# Substitutions in an antibody Fv against a Streptomyces ATPase

The starting design is an antibody Fv that sits on a mostly helical surface of a Streptomyces ATPase. All structures and binding outcomes here are computational estimates, and none has been measured.

Target sequence, possibly a single domain of the protein: MTDHTQQPVTITSFGYGHAPAPEATAVYDVRAHFRDPHVDPALRHQTAESPDVFATVMNTPGVAALVDCIVHTVFSYRAGPTPAPITIAIGCVGGRHRSAAIAIRVAQILAGAQMPATLEHRDIARPVIARPETSTGDTAPATAAGGR

Starting design: VH: EVQLQESGPSLVKPSQTLSLTCSVTGDSITSAFWSWIRKFPGNKLEYMGYIMSNGITFYHPSLKSRISITRDTSKNQYYLQLNSVTTEDTATYYCARYDLDYWGQGTSVTVSS VL: DIVLTQSPATLSVTPGDSVSLSCRASQSVQHSLHWYQQKSHESPRLLIKYVSGRASGIPSRFSGSGSGTDFTLSINSVETEDFGMYFCQQDFKDPHTFGGGTKLEIK

The predicted pose of the binder on its target:
Amino acid sequence: MTDHTQQPVTITSFGYGHAPAPEATAVYDVRAHFRDPHVDPALRHQTAESPDVFATVMNTPGVAALVDCIVHTVFSYRAGPTPAPITIAIGCVGGRHRSAAIAIRVAQILAGAQMPATLEHRDIARPVIARPETSTGDTAPATAAGGR
Amino acid sequence: EVQLQESGPSLVKPSQTLSLTCSVTGDSITSAFWSWIRKFPGNKLEYMGYIMSNGITFYHPSLKSRISITRDTSKNQYYLQLNSVTTEDTATYYCARYDLDYWGQGTSVTVSS
Amino acid sequence: DIVLTQSPATLSVTPGDSVSLSCRASQSVQHSLHWYQQKSHESPRLLIKYVSGRASGIPSRFSGSGSGTDFTLSINSVETEDFGMYFCQQDFKDPHTFGGGTKLEIK
Repeated sequence: MTDHTQQPVTITSFGYGHAPAPEATAVYDVRAHFRDPHVDPALRHQTAESPDVFATVMNTPGVAALVDCIVHTVFSYRAGPTPAPITIAIGCVGGRHRSAAIAIRVAQILAGAQMPATLEHRDIARPVIARPETSTGDTAPATAAGGR
Repeated sequence: EVQLQESGPSLVKPSQTLSLTCSVTGDSITSAFWSWIRKFPGNKLEYMGYIMSNGITFYHPSLKSRISITRDTSKNQYYLQLNSVTTEDTATYYCARYDLDYWGQGTSVTVSS
Repeated sequence: DIVLTQSPATLSVTPGDSVSLSCRASQSVQHSLHWYQQKSHESPRLLIKYVSGRASGIPSRFSGSGSGTDFTLSINSVETEDFGMYFCQQDFKDPHTFGGGTKLEIK
């Protein structure tokens, strides 16, 4: 028996600093709670496709649990009685690090659970969003959009 | 801190069913995925399968006809059944969280007449 | 199944030596390659998650590198508590698999 009636699943990473969240079945904002104060500033210009960036994000406290929650969300929508496309959008400030790494891992888990998803990175190739003289966390959290 | 503890028999006869329990404390079993792994004599590790938070399971293809992983959320426990065991199922059995960051102490099981 | 081949099978060293342990995957696992230590009569212990991310409490003398199919665990200045088995593991694709292990022993 094939997965004959299943609609596509799409996992999209994006950056709030580049454009509003895309329309999606669910949107996860990972800007505020998953800053790693020990992150190497040299990683700023890499993307989640590098092992060091991916490891940094996935080893951030709470991220693995959030990944599991996102996977559960997809299963919940798929279990519904009416088929429809399932789109999950995951956003951080730049769309290069946190949101992209989380999206990659969610897609890996879904593929292992026989529910392959299309993985899209809306903003991963866009320029790093510059902040004057910052080398660590958010230097102006009260006046800027949260997230990194 | 999450802690896992295996329990069950240390000796099982060939053709019988091996049944093991993993008791989890420090986390709800519905908040994560949970795995069974075994280590054979000679230090070979085999990933046997896992149960997702929604109850969906994955089993190693070589075990698919004989293995069952189940859970009881009210006891915060999950279980391994392995049917029709042979001496080749002699191993140390571990329960572990899906990401393999927390492991039980392991329980040694010998399959022998 | 993705086969992980570890080499060497046994590595005999004197405390203070620096060593590298190899793990080669039969197909790309991207960055979903992890390292575990297992001492006699103990459970496996997570050392490195996602190629290079040291787990909490793991000394800085342990480091990981590699990508795709070729991965290395490095131990700078081996200490007496480091002797035991080392396994690589992939969770990129089901079934998840382990390497055959490298035994690190005192020379």

Residues are numbered sequentially along each chain, not by an antibody numbering scheme.

The light chain makes most of the contacts. In CDR-L1, His31 packs against target Pro51 and Phe54, and Ser32 hydrogen-bonds to target Gln108. In CDR-L2, Tyr50 lies across target Phe54, Ala55 and Met58 and hydrogen-bonds to Arg105, while Val51 rests on target Pro51 and Ser52 hydrogen-bonds to target Asp52. In CDR-L3, Asp91 forms a salt bridge with target Arg105, Phe92 leans on target Gln108, and Asp94 meets target Gly112.

On the heavy chain, Met52 packs against target Phe75 and Ala113, Ser53 hydrogen-bonds to target His72, and Asp99 lies near target Asp68.

Each mutant is compared with the parent sequence, meaning the best design so far.

## Heavy F33G

Applied to the parent sequence, heavy F33G is predicted to strongly disfavor binding. Phe33, in CDR-H1, only grazes target Val71, His72 and Ile109, yet the glycine mutant cannot be placed reliably on the target. Glycine removes the ring and frees the backbone, so Phe33 may matter for filling space or shaping the loop.

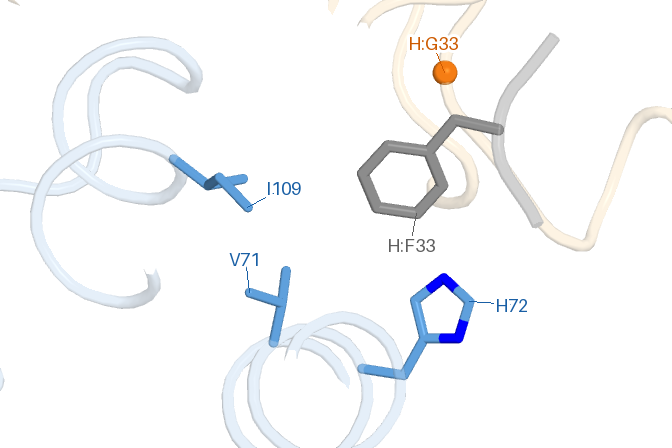
Heavy F33G near target Val71, His72 and Ile109, with the old side chain in gray, the new one in orange and target residues in blue. Each close-up shows one of several predicted models, with close polar atoms joined by dashes; the text follows the consensus of the predictions, so the two can differ.

## Light H31Y

The light H31Y mutant is predicted to bind worse than the parent sequence. Tyrosine keeps histidine's packing on target Pro51 and Phe54, adds packing on Ser50 and hydrogen-bonds to the backbone of Glu49. These gains do not explain the loss, and they show that extra contacts need not make a better design.

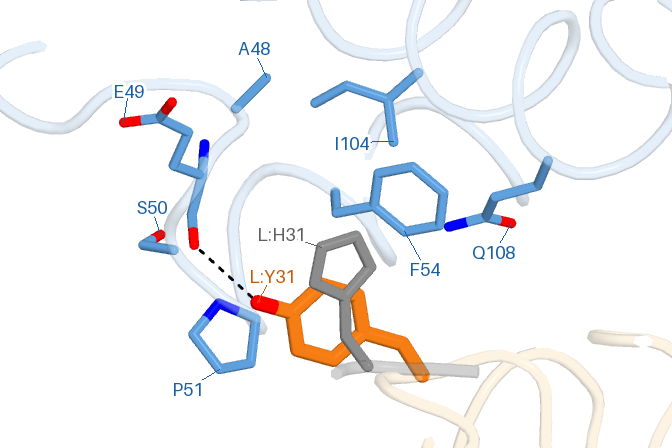
Light H31Y beside target Glu49, Ser50, Pro51 and Phe54.

## Light D91R

With light D91R, predicted engagement of the target drops sharply. Asp91 pairs with target Arg105 in the parent sequence, whereas the mutant has no dependable pose. Removing a salt bridge and setting one positive charge against another is the likely cause.

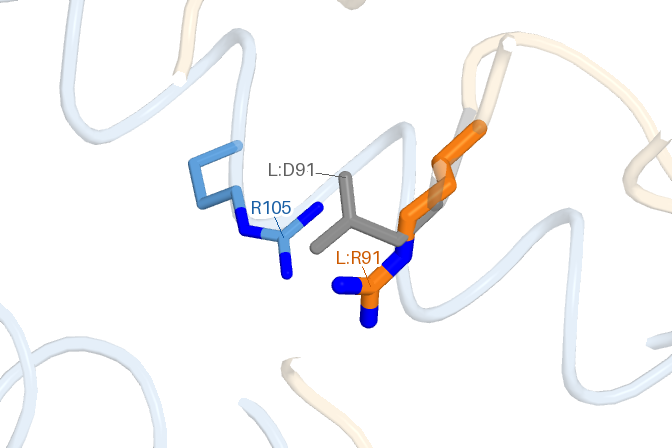
Light D91R next to target Arg105.

## Light H31F

Light H31F, within CDR-L1, is expected to disfavor binding. Phenylalanine might seem a natural replacement for histidine against target Pro51 and Phe54, but the mutant's position on the target is uncertain. With tyrosine also losing ground, the site may prefer a smaller, more polar ring.

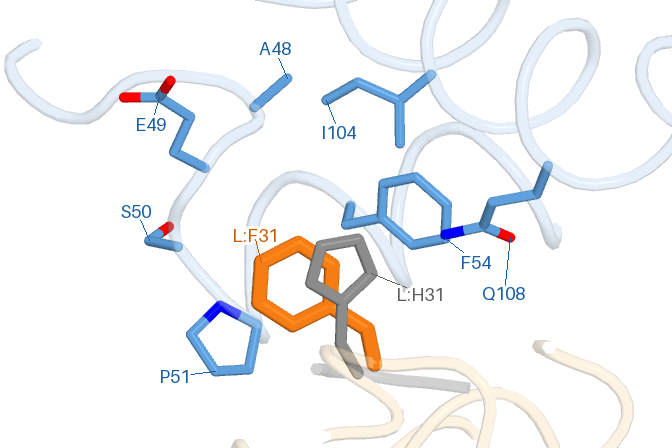
Light H31F near target Pro51, Phe54 and the loop from Ala48 to Ser50.

## Light H31I

When light H31I modifies the binder, its predicted affinity falls steeply. No trustworthy pose remains to compare with histidine's packing on target Pro51 and Phe54. Isoleucine is branched and nonpolar, and its poor showing suggests that histidine's flat shape and polarity both count. His31 stays.

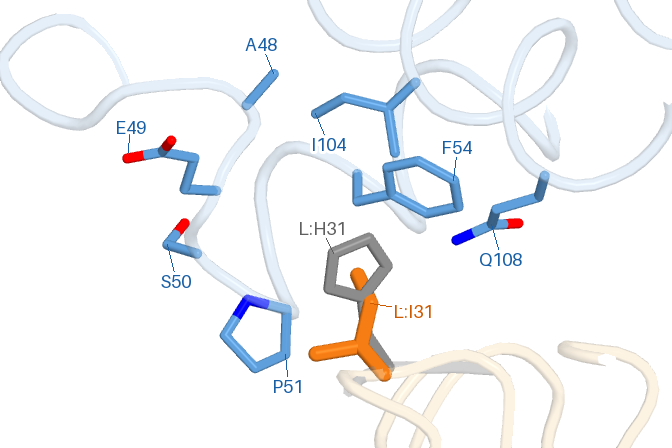
Light H31I with target Pro51, Phe54, Ile104 and Gln108 around it.

## Heavy D99L

Heavy D99L probably makes a much worse binder. Asp99, in CDR-H3, sits near the like charge of target Asp68, and leucine should remove that repulsion. Instead, the mutant finds no well-defined placement. The contacts do not account for this, though aspartate may help organize the short loop.

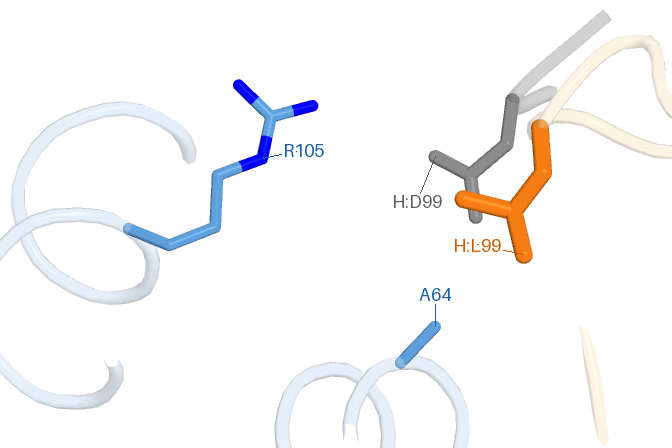
Heavy D99L near target Ala64 and Arg105.

## Light G53H

Applied to the parent sequence, light G53H heavily disfavors binding in the prediction. Gly53, in CDR-L2, just brushes target Ala55 and Asn59, and the histidine mutant cannot be positioned with confidence. There may be no room for a ring here, or the loop may need glycine's backbone freedom.

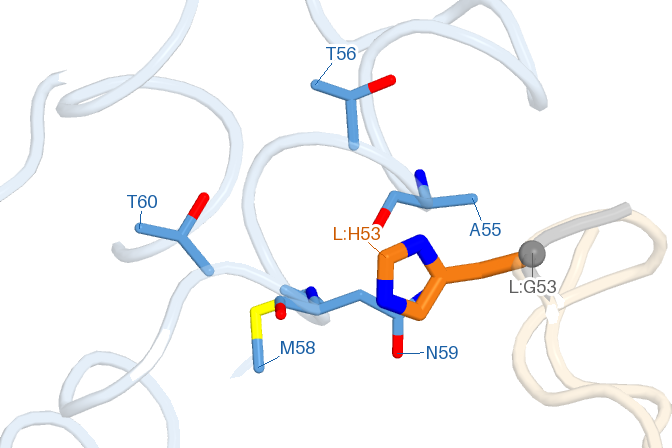
Light G53H laid onto the earlier design's pose, near target Ala55, Met58 and Asn59.

## Heavy A32K

The heavy A32K mutant is predicted to be about equivalent to the parent sequence. Ala32, in CDR-H1, makes only glancing contact with target Asp68, and so does lysine. The charges are complementary, but no salt bridge forms in the model, and the substitution is not kept.

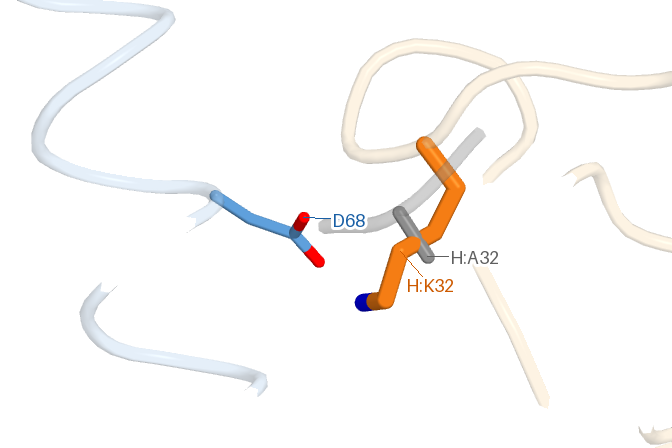
Heavy A32K beside target Asp68.

## Heavy F33Y

Modelled engagement of the target wanes with heavy F33Y. Phenylalanine's light touch on target Val71, His72 and Ile109 gives way to an uncertain pose. Tyrosine adds only a hydroxyl, which may be hard to accommodate among largely nonpolar neighbors. Together with the glycine mutant, this suggests a need for a ring without a polar tip.

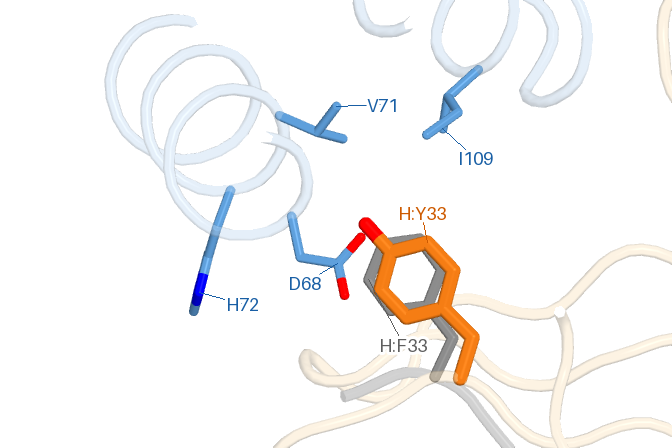
Heavy F33Y among target Asp68, Val71, His72 and Ile109.

## Light S52H

Light S52H, within CDR-L2, is predicted to disfavor binding. Serine hydrogen-bonds to target Asp52, while the histidine mutant yields no reliable complex. Histidine can also donate a hydrogen bond, but it is probably too bulky to do so from the same spot.

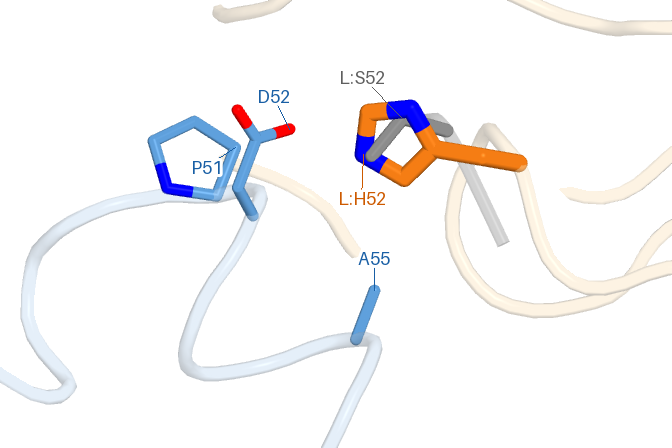
Light S52H near target Pro51, Asp52 and Ala55.

## Light F92A

With light F92A, the binder's predicted affinity rises. Phe92 packs against target Gln108, whereas alanine scarcely reaches it, and heavy Ser53 also loses its hydrogen bond to target His72. The contacts therefore do not explain the gain. One possibility is that the large ring hinders the way CDR-L3 settles against the helix. This mutant becomes the parent sequence.

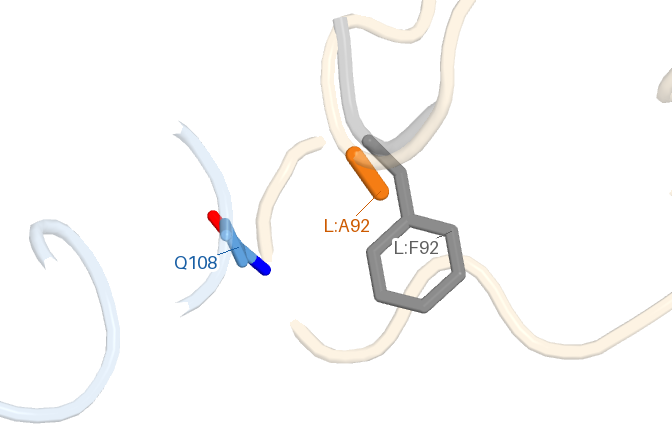
Light F92A next to target Gln108.

## Heavy S53E

Heavy S53E is likely to give a far weaker binder. In the current parent sequence, Ser53 of CDR-H2 only skims target Asp68 and His72. Glutamate leaves the pose unresolved, plausibly because it brings a longer, negatively charged side chain toward target Asp68.

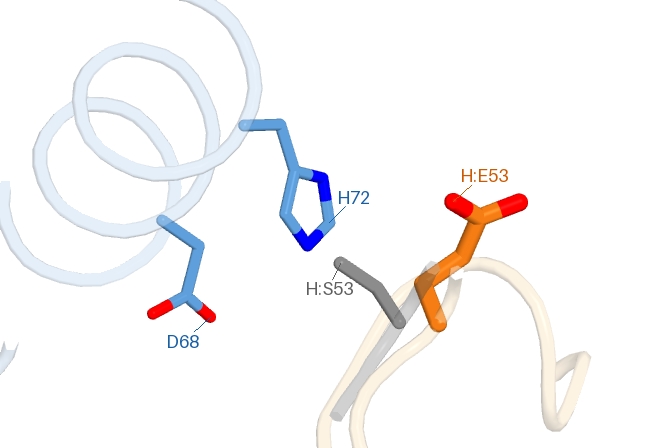
Heavy S53E near target Asp68 and His72.

## Light A92D

Applied to the parent sequence, light A92D is expected to disfavor binding severely. Alanine makes minimal contact with target Gln108, and the aspartate mutant has no convincing placement. A new negative charge between light Asp91 and Asp94 may disturb the loop or be costly to bury. Being smaller than phenylalanine is evidently not enough, and Ala92 stays.

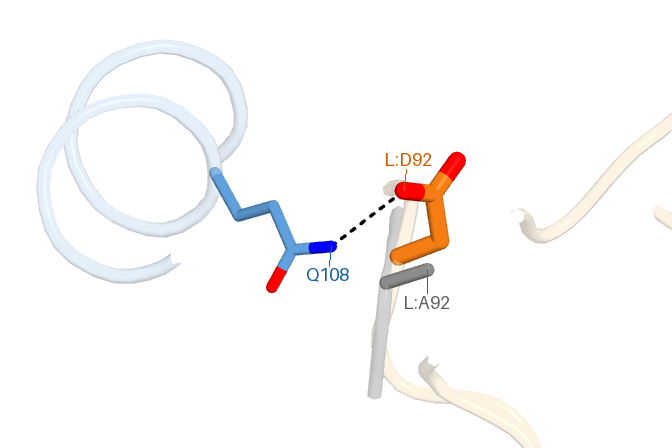
Light A92D beside target Gln108.

## Heavy A32I

Against the parent sequence, heavy A32I is predicted to be worse. Alanine grazes target Asp68, and isoleucine grazes both Asp68 and Ala65 without packing firmly on either. A branched, nonpolar side chain has little to offer a carboxylate and may hinder its hydration.

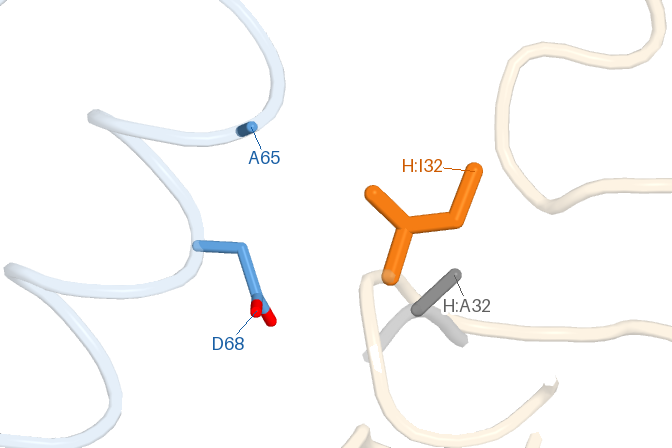
Heavy A32I near target Ala65 and Asp68.

## Light V51I

Predicted engagement of the target strengthens with light V51I. Both valine and isoleucine pack against target Pro51, but other contacts shift. Heavy Phe58 now packs on target Ala113, and light His31 trades its packing on target Pro51 for a hydrogen bond to the backbone of Ala48. The slightly longer side chain may seat the Fv a little differently. The substitution joins light F92A in the parent sequence.

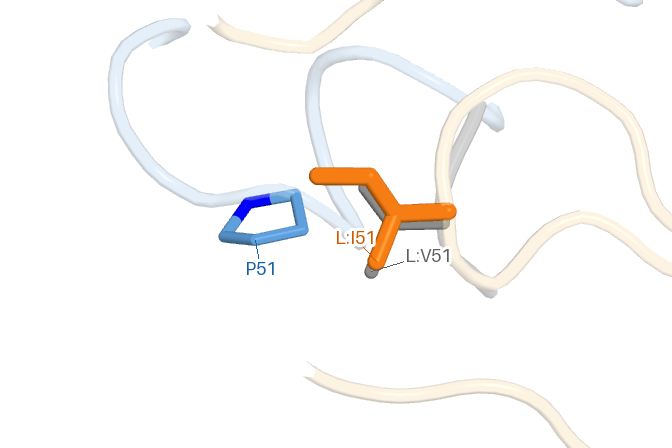
Light V51I against target Pro51.

## Heavy A32R

Heavy A32R, within CDR-H1, is predicted to favor binding. Where alanine hardly meets target Asp68, arginine forms a salt bridge with it and packs on target Ala65. Neighboring heavy Phe33 also gains a backbone hydrogen bond to target Asp68.

Lysine made no such bridge, so arginine's reach and broad guanidinium group probably matter beyond charge alone, although lysine was tested in an earlier parent sequence. The substitution is kept.

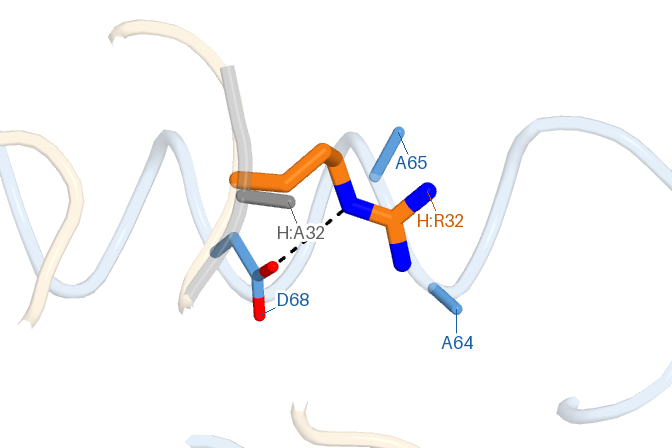
Heavy A32R with target Ala64, Ala65 and Asp68.

## The resulting design

The best design overall is heavy A32R + light V51I + light F92A. It is predicted to bind far better than the starting design, and its interface is modelled with confidence.

Final sequence: VH: EVQLQESGPSLVKPSQTLSLTCSVTGDSITSRFWSWIRKFPGNKLEYMGYIMSNGITFYHPSLKSRISITRDTSKNQYYLQLNSVTTEDTATYYCARYDLDYWGQGTSVTVSS VL: DIVLTQSPATLSVTPGDSVSLSCRASQSVQHSLHWYQQKSHESPRLLIKYISGRASGIPSRFSGSGSGTDFTLSINSVETEDFGMYFCQQDAKDPHTFGGGTKLEIK

In this model, heavy Ser53 again hydrogen-bonds to target His72, heavy Asn54 packs on that histidine, and heavy Ile56 joins Met52 on target Phe75. Light Gln30 hydrogen-bonds to target Gln108, and the backbone of light framework Lys49 hydrogen-bonds to target Asn59.

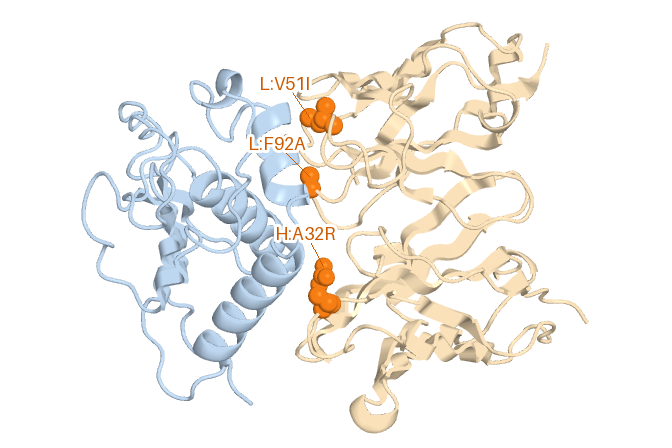
The whole final complex, with the target in pale blue, the binder in pale orange and the side chains that differ from the start as orange spheres.

## What this target wants from a binder

The predictions favor opposite charges facing two target residues: aspartate at light 91 for Arg105, and arginine at heavy 32 for Asp68. At heavy 32, lysine brings no gain and isoleucine a loss.

Around target Pro51, Asp52 and Phe54, they favor a close fit, with histidine at light 31, isoleucine at light 51, a small hydrogen-bonding serine at light 52 and glycine at light 53. Light Tyr50 spans this patch and reaches target Arg105, while heavy Met52, Ile56 and Phe58 cover target Phe75 and Ala113, though these positions were not varied.

Elsewhere, the predictions favor phenylalanine at heavy 33, serine at heavy 53, a small neutral residue at light 92, and aspartate over leucine at heavy 99 despite the like charge nearby.

They argue against arginine facing target Arg105, new acids at heavy 53 or light 92, larger rings or isoleucine at light 31, histidine at light 52 or 53, and either removing the ring of heavy Phe33 or adding a hydroxyl to it.